# Edits to a minibinder against Kluyveromyces KLLA0A02431p

The target was KLLA0A02431p from Kluyveromyces.

Target sequence: MDIDWESAHHELLQFLIHEVKEYLSFDPNSTFYALALDIEFDHLRVSIALNTIAKHERILKQYYLGDETNSEEKFDIKYNTGDWEDGIFANKFLVDSETFDNFTRVASDEQVESVNAKFRATAWSVLKKFVDTNEYESIPKVRPFVAFVIDHDEEVEDALRLAKEAGTSEL

Starting binder sequence: MTEEEALKEIIEEIKEEAKKSKDGKTITAKEVYYILRKFRIQSLGPLYDIADELAKFLYENKEEFKKWLEEEYGIKVVD

All structures were modelled, and every effect on binding is a prediction drawn from them rather than a measurement.

## 1. Y33L

Y33L replaced Tyr33 in the binder's second helix, whose ring lay against Glu22, Tyr23 and Phe26 on a target helix.

Incorporating Y33L was predicted to reduce affinity sharply relative to the starting design, which remained the running best. The mutant could not be placed reliably on the target. Leucine is hydrophobic but shorter than tyrosine and not flat, so it probably could not cover the same aromatic surface.

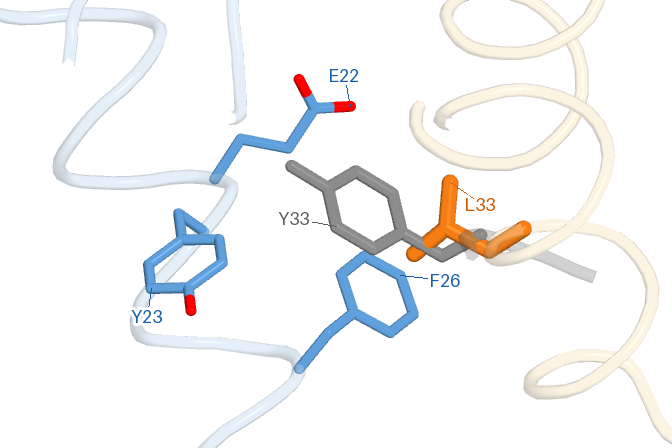
Y33L beside target Glu22, Tyr23 and Phe26, with the old side chain in gray, the new one in orange and target residues in blue. The close-ups each come from a single predicted structure, whose polar contacts are dashed; the description keeps to bonds found in a majority of the models.

## 2. A29W

A29W put tryptophan one turn earlier in the same helix, where binder Ala29 only grazed target Phe26.

The computed result was much weaker binding, and the edit was dropped. No dependable bound arrangement emerged. The large indole may have crowded Phe26 in a space that accommodated a methyl group.

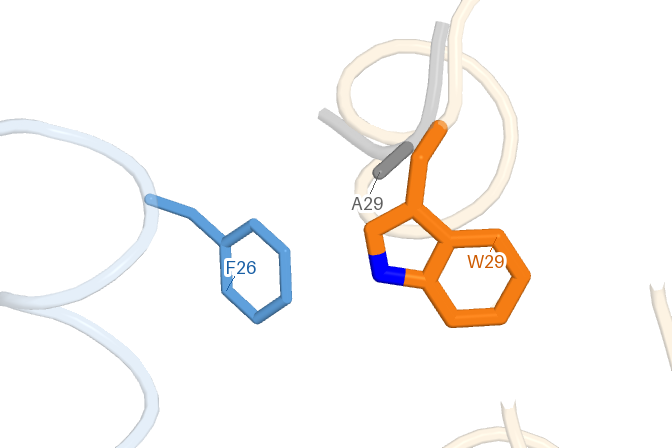
A29W beside target Phe26.

## 3. I41A

I41A shortened Ile41 in the binder's second helix. Its side chain rested on Ile88, Phe89 and Ala90 of the target, while its backbone hydrogen-bonded to target Arg45 and Asn91.

Predicted binding dropped, and the running best was unchanged. Ala41 kept the backbone bond to Asn91 but lost the Arg45 bond and the packing. A methyl group was probably too small to reach this nonpolar patch.

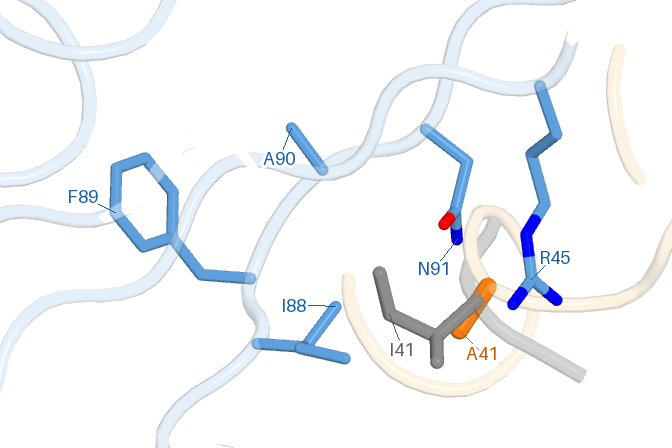
I41A with target Arg45, Ile88, Phe89, Ala90 and Asn91.

## 4. Y33E

Y33E introduced a carboxylate in place of the binder ring that met target Glu22, Tyr23 and Phe26.

For the binder carrying Y33E, the modelled association was strongly disfavored relative to the running best, and the edit was discarded. Its position on the target was uncertain. As with leucine, loss of the ring was a likely cause, perhaps compounded here by repulsion from Glu22.

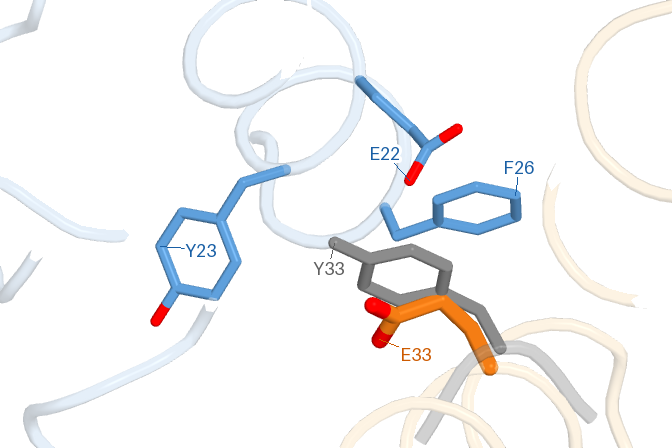
Y33E with target Glu22, Tyr23 and Phe26.

## 5. Y48D

Y48D altered the binder's third helix, where Tyr48 hydrogen-bonded to the backbone of Asn91 in a target strand.

Compared with the running best, Y48D was predicted to roughly preserve affinity, and it was not adopted. Asp48 made no persistent contact with the target, which suggested that the tyrosine's hydrogen bond had contributed little.

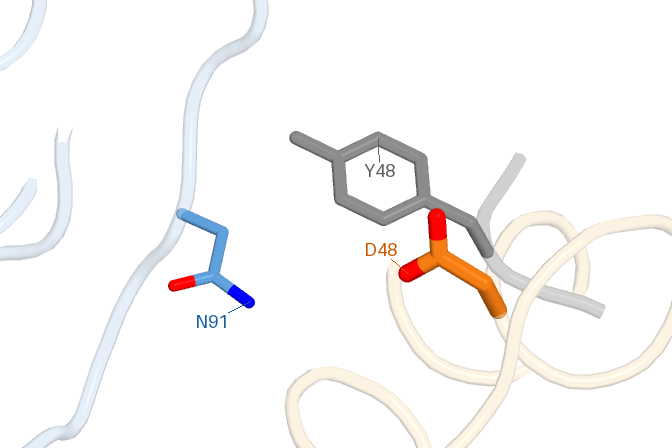
Y48D near target Asn91.

## 6. R40H+Y59H

R40H+Y59H changed both the second and third helices of the binder. Arg40 formed salt bridges with target Glu19 and Glu22, and Tyr59 lay across target His18, Glu22, Ser25 and Phe26.

Against the running best, the pair likely lost on binding, and neither edit was kept. His40 touched Ala90 and hydrogen-bonded to the Asn91 backbone, but the salt bridges were gone. His59 still met Glu22 and hydrogen-bonded to Ser25, but no longer reached His18 or Phe26. Lost charge pairing, reduced packing or both could have been responsible.

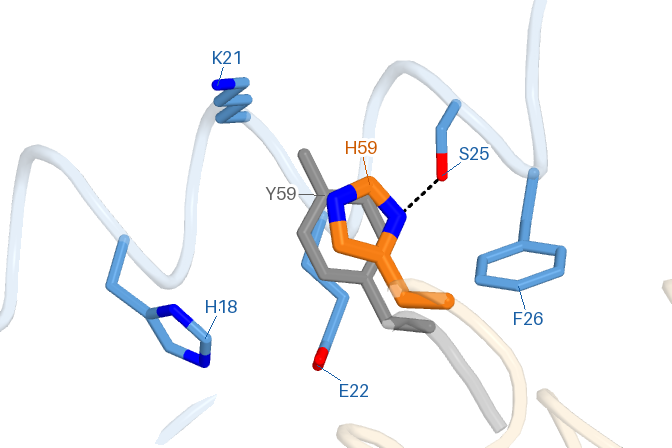
Y59H, one edit of the pair, with target His18, Lys21, Glu22, Ser25 and Phe26.

## 7. I41N

I41N placed a polar amide where binder Ile41 covered target Ile88, Phe89 and Ala90.

Incorporating I41N lowered the predicted affinity, so isoleucine stayed. Asn41 hydrogen-bonded to Asn91 and to the backbone of Ile88, but the nonpolar packing disappeared. Together with I41A, this suggested that hydrogen bonds were a poor substitute for hydrophobic contact here.

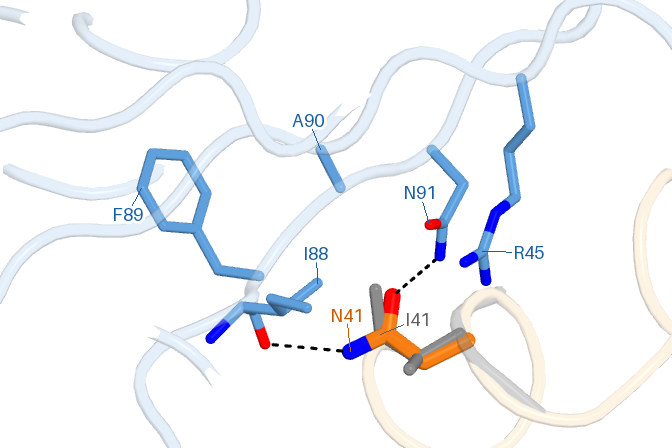
I41N with target Arg45, Ile88, Phe89, Ala90 and Asn91.

## 8. Y48R

Y48R substituted a long, cationic side chain for binder Tyr48, which bonded to the backbone of target Asn91.

Tighter binding was computed for Y48R, and this mutant became the running best. Arg48 retained the bond to the Asn91 backbone, also bonded to that residue's side chain, and leaned on target Phe93. Arginine's reach and multiple hydrogen-bond donors probably let it engage the strand more fully than tyrosine or aspartate had.

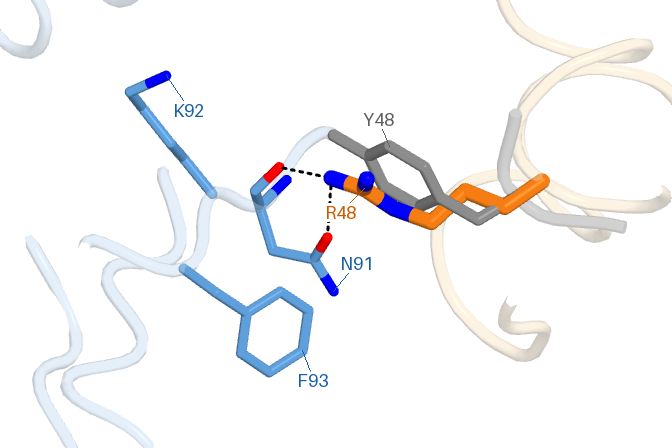
Y48R with target Asn91, Lys92 and Phe93.

## 9. Y59Q

Y59Q exchanged binder Tyr59 for a flexible amide. In the running best, the tyrosine rested on target Glu22, Ser25 and Phe26.

Given Y59Q, predicted binding fell steeply, and the edit was set aside. The complex could not be modelled with confidence. Glutamine can form hydrogen bonds, but it lacks the broad ring that probably seated this part of the binder on the target helix.

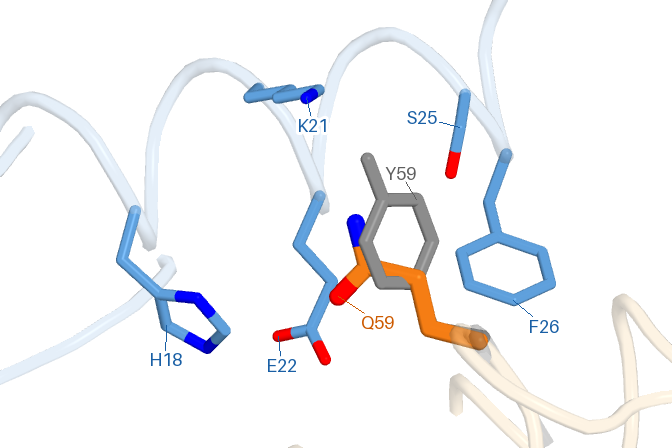
Y59Q with target His18, Lys21, Glu22, Ser25 and Phe26.

## 10. R48S

R48S shortened the binder's newly adopted Arg48, which engaged target Asn91 and Phe93.

For the binder carrying R48S, the computed association was less favorable than for the running best, so arginine was retained. Ser48, like Asp48 earlier, had no lasting target contact. Both were apparently too short to reach the strand, but serine was compared with a design that already had arginine's extra contacts.

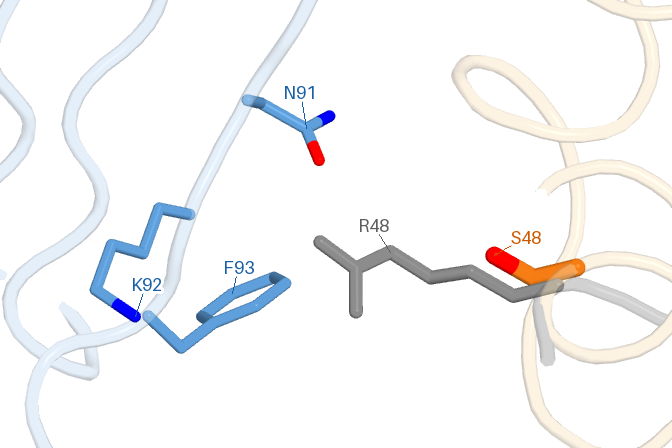
R48S with target Asn91, Lys92 and Phe93.

## 11. Y59I

Y59I put a branched aliphatic side chain where binder Tyr59 met target Glu22, Ser25 and Phe26.

Compared with the running best, Y59I was predicted to reduce affinity greatly and was not carried forward. Again, no reliable binding mode was found. Hydrophobicity alone seemed insufficient, since of the replacements so far only histidine, itself a flat ring, had left a well-defined complex.

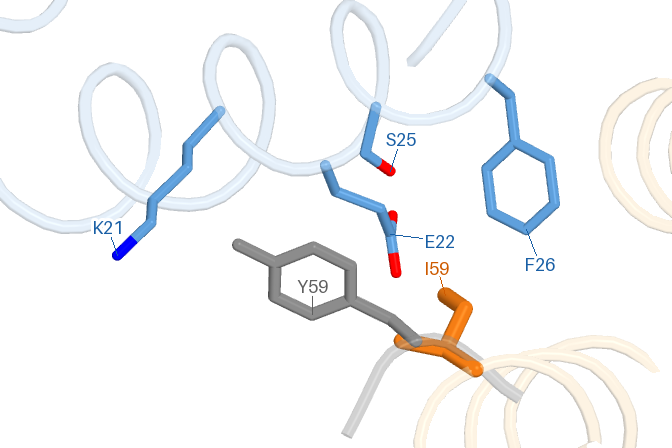
Y59I with target Lys21, Glu22, Ser25 and Phe26.

## 12. Y34F+I41V

Y34F+I41V trimmed two side chains in the binder's second helix. Tyr34 made only marginal contact with target Phe26 and Asp27, and Ile41 sat on target Ile88, Phe89 and Ala90.

Against the running best, the pair likely won on binding, and both edits were carried forward. Phe34 settled against Tyr23 and Asp27. Val41 gave up Ala90 but kept Ile88 and Phe89, and its backbone bonded to Asn91. Binder Arg37 gained a hydrogen bond to the target's Asp86 backbone, although it also approached the like-charged target Lys55.

The smaller side chains may have allowed a closer fit, with valine preserving packing that alanine and asparagine had lost. Neither edit was tested alone, so the gain could not be assigned to either.

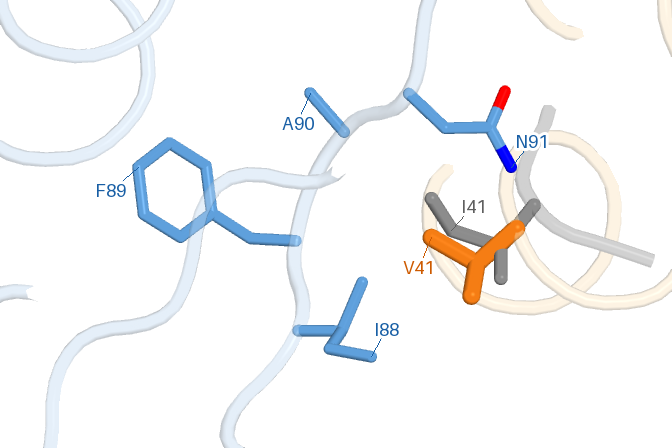
I41V, one edit of the pair, with target Ile88, Phe89, Ala90 and Asn91.

## 13. A55I

A55I enlarged Ala55 in the binder's third helix, which just brushed target Glu22.

Incorporating A55I was predicted to boost affinity, and the mutant became the running best. Ile55 lay against Glu22, while binder Tyr33 lost its contact with that residue. Elsewhere, binder Lys30 came to rest on target Asp27, and binder Arg40 bonded to the backbone of target Phe89. Isoleucine probably filled spare room beside the glutamate's aliphatic stem, though the other shifts may also have helped.

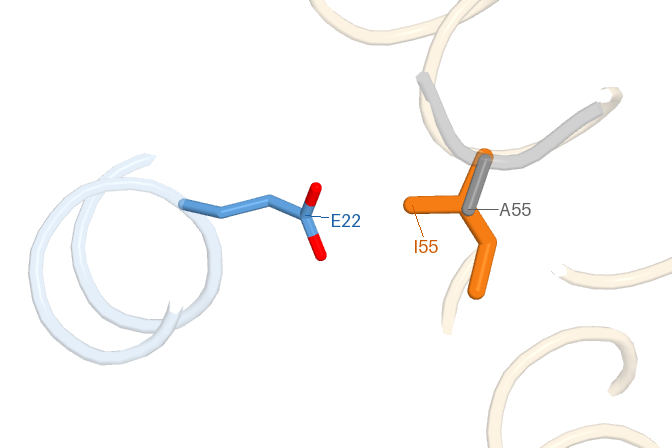
A55I beside target Glu22.

## 14. Y59F

Y59F removed the hydroxyl from binder Tyr59, which now contacted target His18, Glu22, Ser25 and Phe26.

Weaker binding was computed for Y59F, and tyrosine was kept. Phe59 still lay on Glu22, Ser25 and Phe26 but touched Lys21 instead of His18, and binder Arg37 lost contact with target Tyr23. The penalty was milder than with glutamine or isoleucine, consistent with a need for a ring. The hydroxyl may have helped position that ring, although no hydrogen bond was seen for it.

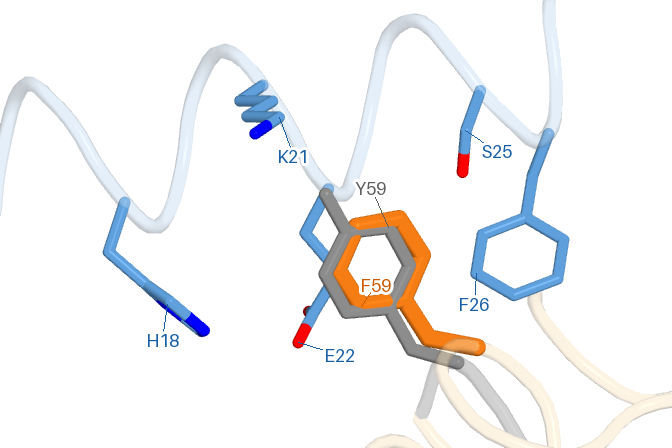
Y59F with target His18, Lys21, Glu22, Ser25 and Phe26.

## 15. Y33F

Y33F removed the hydroxyl from binder Tyr33, which rested on target Tyr23 and Phe26.

Given Y33F, predicted binding declined, and the running best stood. Phe33 kept the same partners, so its own contacts did not explain the result. However, binder Lys30 no longer packed against target Asp27, nor binder Arg37 against target Tyr23, hinting at a small shift of the helix. Keeping a ring was still less costly than introducing leucine or glutamate.

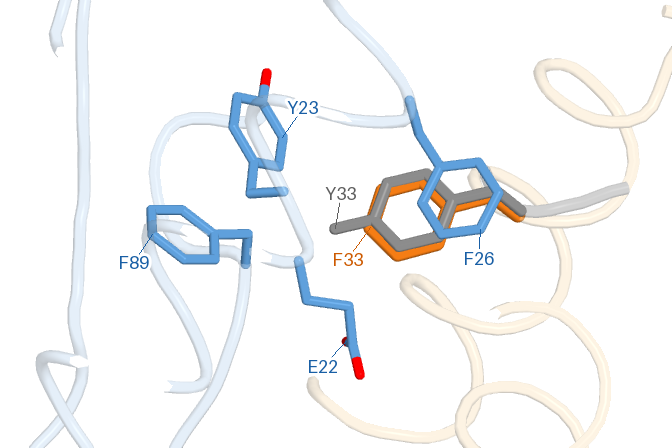
Y33F with target Glu22, Tyr23, Phe26 and Phe89.

## The best design

The best design overall was mutant 13, carrying Y34F+I41V+Y48R+A55I. It was predicted to bind far better than the starting design, with a confidently modelled interface.

Final binder sequence: MTEEEALKEIIEEIKEEAKKSKDGKTITAKEVYFILRKFRVQSLGPLRDIADELIKFLYENKEEFKKWLEEEYGIKVVD

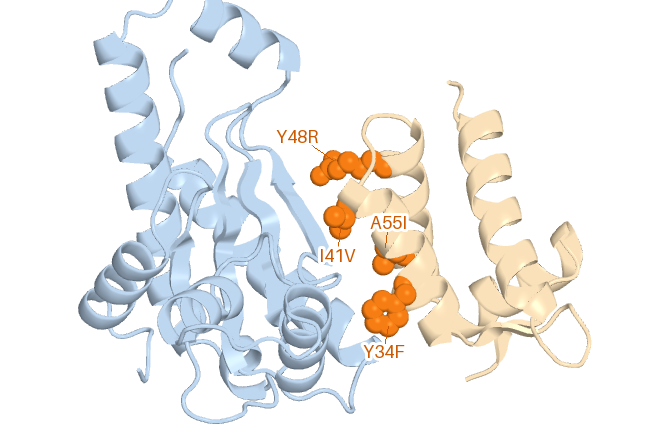
The whole final complex, with the target in pale blue, the binder in pale orange and side chains that differ from the start as orange spheres.

## What the predictions favored

On the target helix bearing Glu22, Tyr23 and Phe26, the predictions favored aromatic rings at binder positions 33 and 59, with tyrosine preferred to phenylalanine at both. Isoleucine was better than alanine at 55, next to Glu22. Phe34 and Leu58 extended the nonpolar contact, while binder Lys30 paired with target Asp27 and binder Arg40 with target Glu19 and Glu22, though none of these four was tested by itself.

Along target residues Ile88 to Phe93, the predictions favored a branched hydrophobic side chain at binder position 41, either isoleucine or, alongside Phe34, valine. At 48 they favored arginine, which could both hydrogen-bond to Asn91 and lie against Phe93.

The largest predicted losses came from nonaromatic residues at 33 or 59 and from tryptophan at 29. Alanine or asparagine at 41, short side chains in place of Arg48, and paired histidines at 40 and 59 were also disfavored.